The target was the ChsH2 rubredoxin-like zinc ribbon domain-containing protein from a Thorarchaeota archaeon.

Target sequence: MSNIRIKASKCQECDKVIVPPRDLCPYCRHKSTGTNLIELRNEGEVLSFTELHKPPEGFNSPLKMALVKLEYDAVVLCLGAEDFNSQVEIGSLVNLTYDSEGRVRFSLE

Starting minibinder: QEELDFGPNLSDKTAKEFDKIVRLLESGEISLEEAIKRIKKMKRKITDPEDKKWVYLSLAMLIAYVAQKNGKKPIKVDFDDYGLN

A model of the two together, with the target as the first chain:
């Protein structure tokens, strides 16, 4: 399996790392010229976890979701892998991948 | 205080509006019930189909996070409980 890299942007003003990459930093509202594109390791730690029942059309049901902390304290809202059936807790170590639609998915490490 | 971005998959315009509501909730100016009400109103104005989908995913994560911070650990969110379906 190849090493997956997670695309991110780094704010030139506050140094926060944002996933997915954005032109505006949500923490200090800078313009696009204030961020740089970088890549992160796909390893992370679960900060918060939930399941959404009756998700919008186009998502698997029930939809597992997590806030995951990555390298440089970047936080990403990501979906559980579609075949993911393991228990997740706060503090679980996970790996991130992109699905066929470009969405970030997590699975246990 | 740690600030989290609950709208990372939203367009910049929608994320900005969502973040304003989250900041009011975190400061205590509005309740979670009021935040949900405002996010419902915001969703009705969204024209981007992906933002329409992701705003409720962001809302679900926010609800779960608030419960977690209050010493509870909900493992599921059902929008029927909030009058959203």
């Amino acid at each position: 399996m190849s090493n997956i890299r997670i695309k991110a942007s780094k704010c030139q003003e506050c140094d926060k790392v944002i996933v997915p990459p954005r032109d505006l930093c949500p923490y200090c509202r800078h313009k696009s010229t204030g961020t740089n594109l970088i890549e992160l390791r796909n390893e992370g730690e679960v900060l918060s976890f939930t399941e959404l029942h009756k998700p919008p059309e186009g998502f698997n049901s029930p939809l597992k979701m997590a806030l995951v902390k990555l390298e440089y304290d970047a936080v990403v809202l990501c979906l559980g892998a579609e075949d993911f059936n393991s228990q997740v807790e706060i503090g679980s170590l996970v790996n991130l991948t992109y699905d066929s639609e470009g969405r970030v998915r997590f699975s246990l490490e | 205080q740690e600030e989290l971005d609950f709208g990372p998959n939203l367009s910049d315009k929608t994320a900005k509006e969502f973040d304003k509501i989250v900041r009011l909730l975190e400061s205590g100016e509005i309740s979670l019930e009021e935040a949900i009400k405002r996010i419902k109103k915001m969703k009705r104005k969204i024209t981007d189909p992906e933002d329409k989908k992701w705003v409720y995913l962001s809302l679900a994560m926010l609800i779960a996070y608030v419960a977690q911070k209050n010493g509870k650990k909900p493992i599921k969110v059902d929008f029927d409980d909030y009058g959203l379906n």

All structures and binding outcomes below came from computation, not from measurement.

## Round 1: Q68R and K76E

Binder Q68, in helix 3, hydrogen-bonded to target S48 and the L47 backbone, while binder loop residue K76 touched target H53. The predicted outcome of Q68R and K76E was a loss of engagement, so the starting design remained the incumbent. R68 kept only a contact with target I90, and E76 had no stable partner. The lost hydrogen bonds may have contributed.

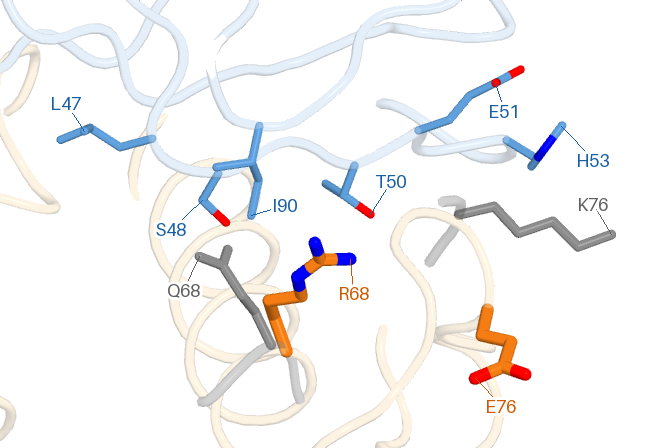
Q68R and K76E near target L47, S48 and H53, with old side chains gray, new ones orange and target residues blue. Dashes in these pictures mark polar contacts in a single prediction; some don't hold up in repeat predictions, and the text doesn't count them.

## Round 2: L10F and K76R

The binder's L10 backbone hydrogen-bonded to target R22, and its K76 lay against target H53. L10F with K76R was predicted to weaken binding and was discarded. R76 gained a hydrogen bond to target H53, but F10 lost steady contact, perhaps because its ring suited the loop poorly.

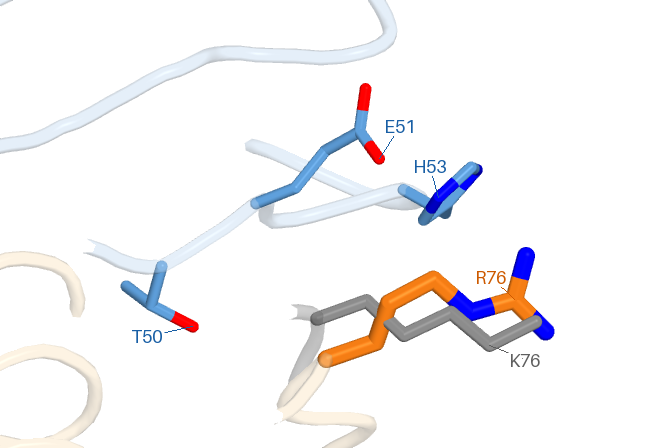
K76R beside target T50, E51 and H53.

## Round 3: K53L and M61K

In helix 3, binder K53 touched target P56 and F59, while binder M61 nestled among target strand residues 48–50, 65–67 and L77. Against the incumbent, the computed outcome of K53L and M61K was a large loss. The binder shifted; L53 added target L79, but K61 retained only L77. Placing a charge in this largely hydrophobic patch was probably costly.

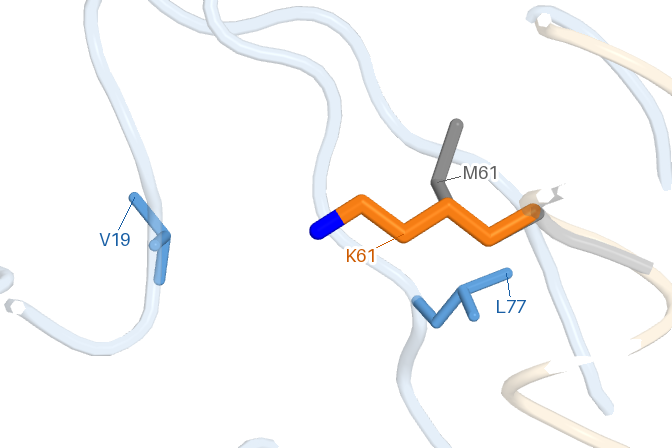
M61K near target V19 and L77, with the old binder superimposed on the new pose.

## Round 4: L57I and Q68R

Binder L57, in helix 3, contacted target L52, P56, F59, L63 and M65, and binder Q68 bonded to target L47 and S48. The binder with L57I and Q68R was a weaker predicted hit than the incumbent. I57 lost target L52, and R68 again lacked both hydrogen bonds. Either substitution could have been responsible.

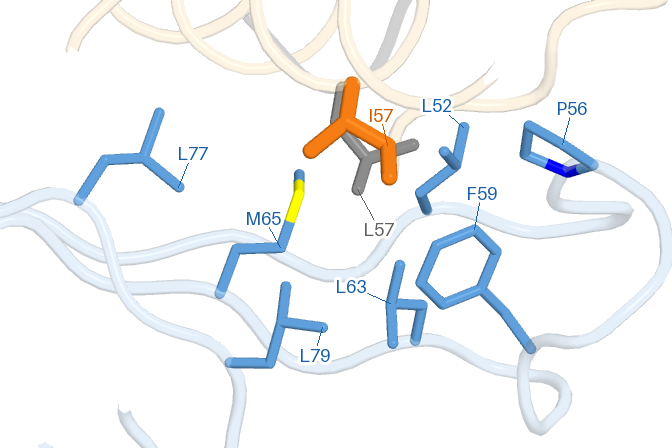
L57I among target L52, P56, F59, L63 and M65.

## Round 5: G7L and P8S

Binder loop residues G7 and P8 made backbone hydrogen bonds to target R22, and P8 also touched target L77. G7L with P8S was modelled as a probable wash and was not retained. L7 reached target P26 and Y27, while S8 traded its R22 bond for bonds to the target V19 and L77 backbones. Gains and losses may have cancelled.

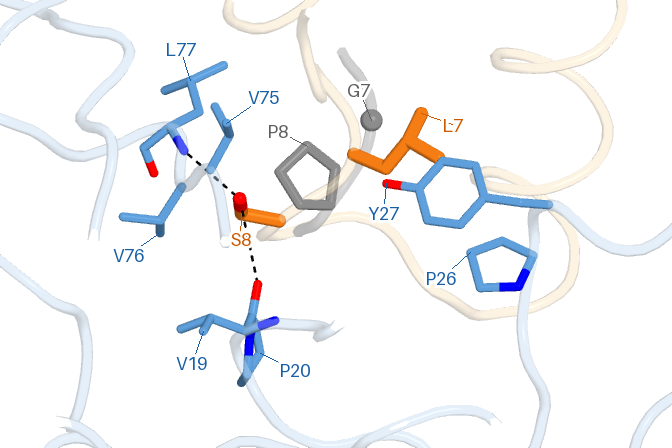
G7L and P8S near target V19, P26, Y27 and L77.

## Round 6: K53V and Q68E

Binder K53 touched target P56 and F59 near the like-charged R103, and binder Q68 bonded to target L47 and S48. With K53V and Q68E, predicted binding roughly matched that of the incumbent, which stayed. V53 kept target F59, and E68 still hydrogen-bonded to target S48. Preserving that bond, which arginine had lost, may explain the tolerance.

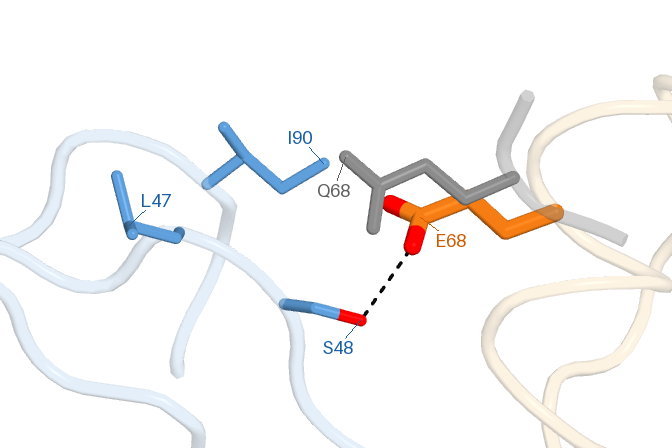
Q68E beside target L47, S48 and I90.

## Round 7: E50L and L57W

Binder E50, in helix 3, grazed target R103, while binder L57 occupied the hydrophobic patch around target F59. The predicted effect of E50L and L57W on engagement was a large loss. L50 had no lasting contact, whereas W57 kept leucine's partners and added target P55. The bulky indole may have displaced its neighbours, as binder K53 lost target P56.

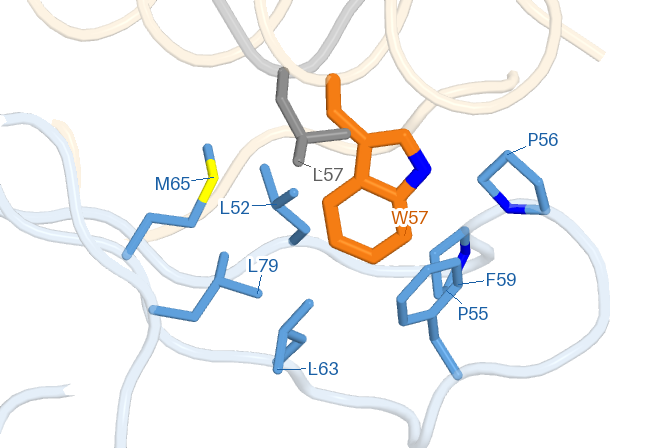
L57W among target L52, P55, P56 and F59.

## Round 8: D12S and L57P

Binder D12, in helix 1, formed a salt bridge with target R22, and binder L57 filled the patch around target F59. On this prediction, D12S with L57P made binding weaker. S12 scarcely reached target R22, and P57 kept only target F59. Lost charge pairing, reduced packing and proline's tendency to disrupt helices were all plausible causes.

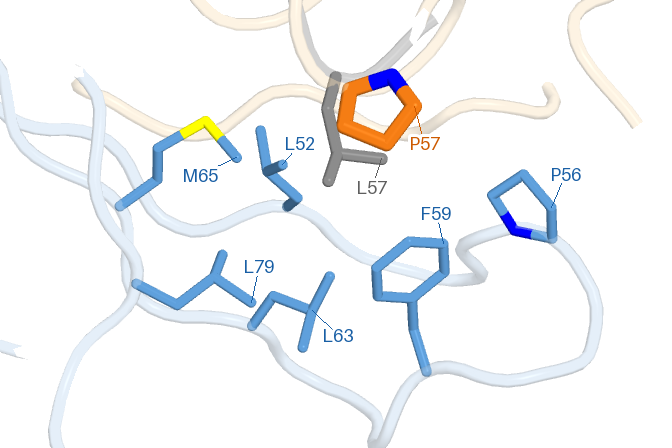
L57P near target L52, F59, L63 and M65.

## Round 9: A64K and F79L

Binder A64, in helix 3, touched target T50, and binder loop residue F79 touched target L52. The computed outcome of A64K and F79L was a wash, leaving the incumbent in place. K64 hydrogen-bonded to target S48 and the F49 backbone, and L79 kept target L52. Binder V77 lost its backbone bond to target H53, possibly offsetting the gains.

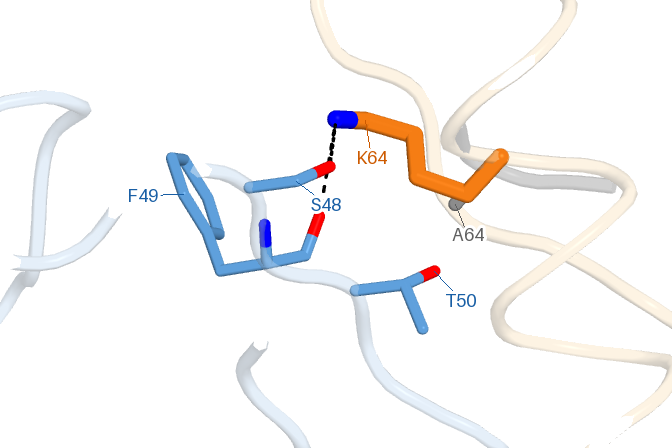
A64K beside target S48, F49 and T50.

## Round 10: D12W and Y65L

Binder D12 paired with target R22 and touched L24, while binder Y65, in helix 3, skimmed target S48. D12W and Y65L gave a weaker predicted hit than the incumbent. W12 kept only target L24, and L65 rested against target S48 and L67. The added packing apparently could not replace the polar link to R22.

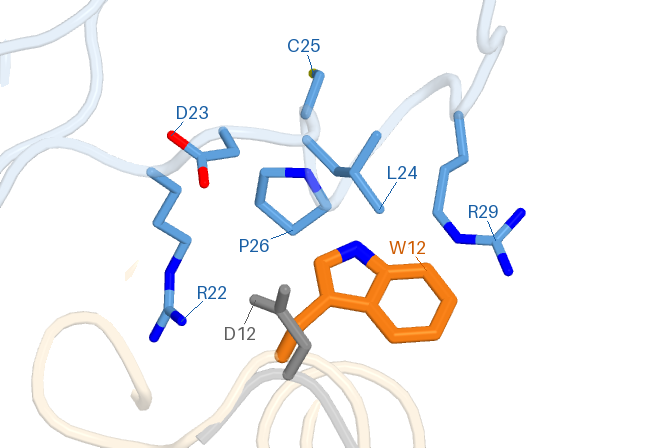
D12W near target R22, D23 and L24.

## Round 11: E3Q and A64L

Binder loop residue E3 brushed target Y27, and binder A64 touched target T50. E3Q with A64L was modelled as a probable large impairment. Q3 moved to target K16 and the V17 and D73 backbones, while L64 stayed on target T50. Because lysine had been tolerated at position 64, size alone seemed an unlikely cause; the relocated N-terminus may have mattered.

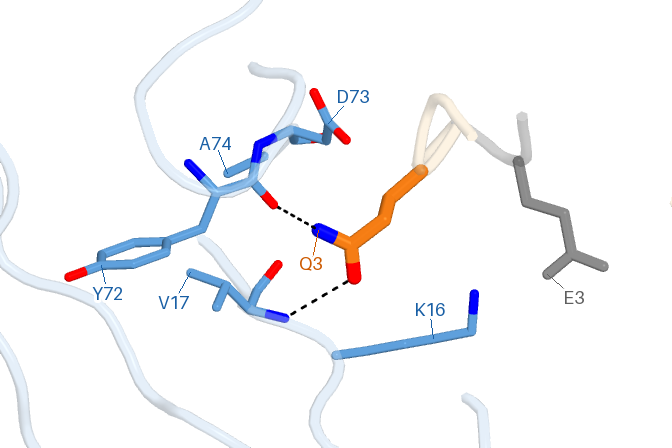
E3Q near target K16, V17 and D73, with the old binder superimposed on the new pose.

## Round 12: Y65K and Q68A

Binder Y65 made marginal contact with target S48, and binder Q68 bonded to target S48 and L47. The binder with Y65K and Q68A was predicted to underperform the incumbent by a wide margin. K65 merely grazed target L67, and A68 had no stable partner, again suggesting that the S48 hydrogen bond mattered.

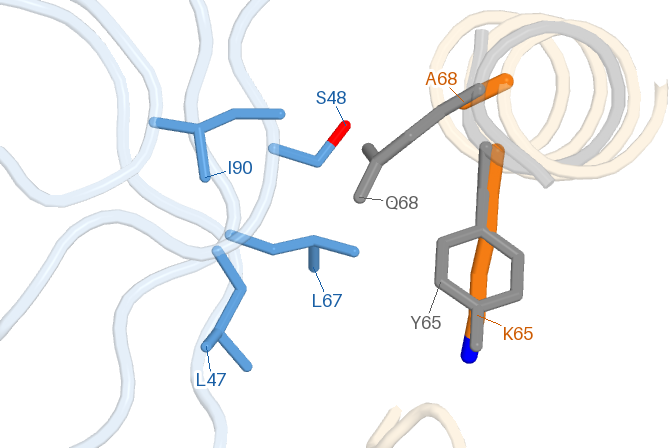
Y65K and Q68A near target L47, S48, L67 and I90.

## Round 13: D12N and V77I

Binder D12 formed its salt bridge with target R22, while binder loop residue V77 paired backbones with target E51 and H53 and touched L52. The predicted outcome of D12N and V77I was improved engagement, and this design became the incumbent. N12 hydrogen-bonded to target R22 and D23, and I77 preserved valine's contacts. A neutral amide may suit those oppositely charged neighbours, although neither substitution was tested alone.

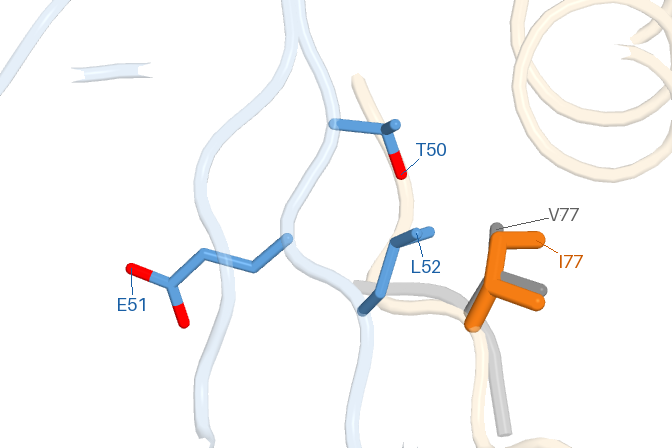
V77I beside target T50, E51 and L52.

## Round 14: W54E and L57I

In the new incumbent's helix 3, W54 touched target L79, and L57 touched target L52, F59, L63 and M65. W54E with L57I was predicted to weaken binding and was dropped. E54 formed a salt bridge with target R103 but left L79, and I57 again lost target L52. The charge pair probably did not compensate for poorer hydrophobic fit.

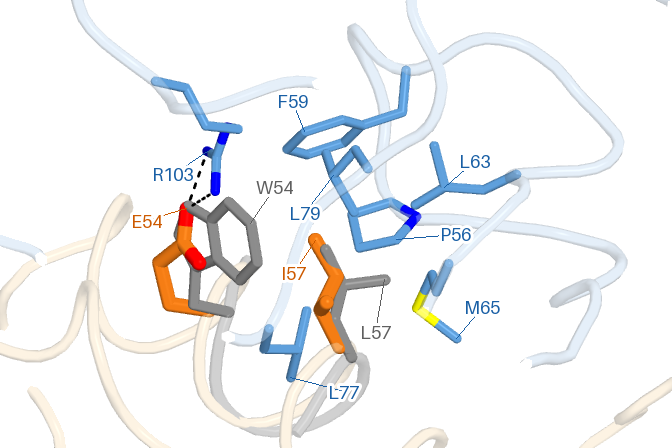
W54E and L57I near target F59, L79 and R103.

## Round 15: L10I and M61L

The binder's L10 backbone bonded to target R22, and its M61 spanned the target strands around T50 and A66. Relative to the incumbent, the computed outcome of L10I and M61L was a large loss. I10 kept its bond, but L61 lost target S48 and F49. Branched leucine may have lacked methionine's reach, though a cost from I10 remained possible.

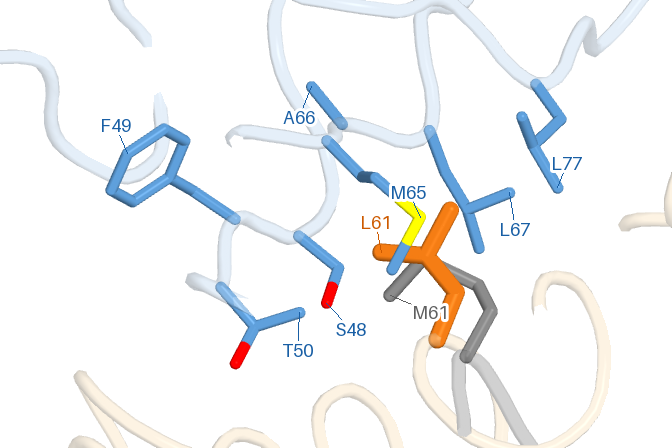
M61L among target S48, F49, T50, M65 and L67.

## Round 16: D5F and D80W

In the binder's loops, D5 touched target P26 and Y27, and D80 formed a salt bridge with target K54. D5F and D80W gave a predicted hit comparable to the incumbent and were not kept. F5 added target R22, while W80 touched target K54 without the charge pairing. Extra packing may have balanced the lost polar contacts.

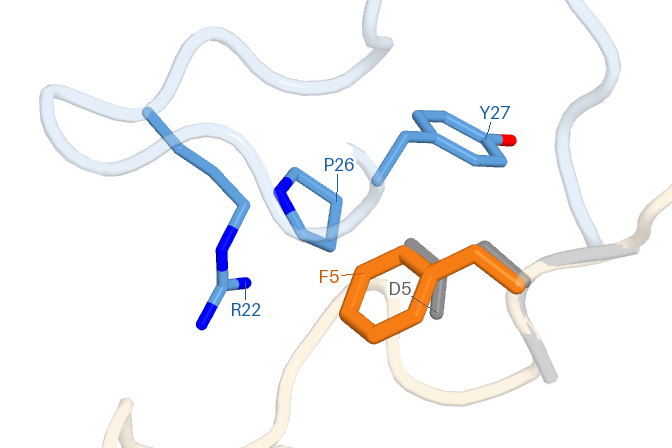
D5F beside target R22, P26 and Y27.

## Round 17: L4I and I75D

In the binder's loops, L4 touched target V75, and the I75 backbone bonded to target T50. L4I with I75D was modelled as a probable improvement and became the incumbent. I4 contacted both target L67 and V75, while D75 lay against target F49. Broader hydrophobic contact at position 4 may have helped; the contacts did not explain any benefit from aspartate.

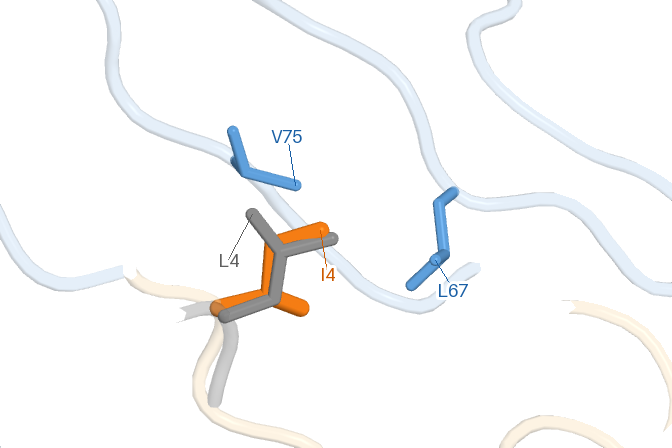
L4I against target L67 and V75.

## Overall best design

The best design carried L4I, D12N, I75D and V77I. Its predicted binding was far better than that of the starting design, and its interface was modelled with confidence.

Final sequence: QEEIDFGPNLSNKTAKEFDKIVRLLESGEISLEEAIKRIKKMKRKITDPEDKKWVYLSLAMLIAYVAQKNGKKPDKIDFDDYGLN

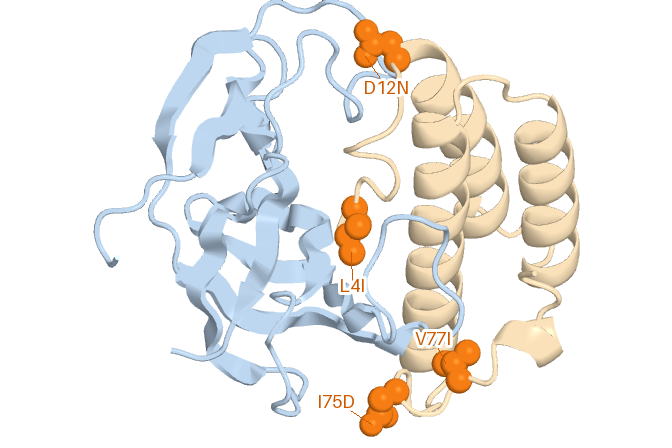
The final complex, with the target pale blue, the binder pale orange and substituted side chains as orange spheres.

## What the predictions favored

The predictions favored a hydrophobic face on binder helix 3: flexible M61 across the target strands, L57 against target F59, L63 and M65, and W54 on target L79. At its edge, binder position 68 appeared to need a hydrogen bond to target S48, which glutamine or glutamate supplied. Elsewhere, the preferred binder had a neutral amide at position 12 facing target R22 and D23, and isoleucine at position 4 against target L67 and V75, alongside I77 and D75.

Because substitutions came in pairs, individual preferences remained inferences. The predictions argued against lysine or leucine at binder position 61, isoleucine, tryptophan or proline at 57, glutamate at 54, arginine or alanine at 68, and side chains at 12 that gave up the polar link to target R22.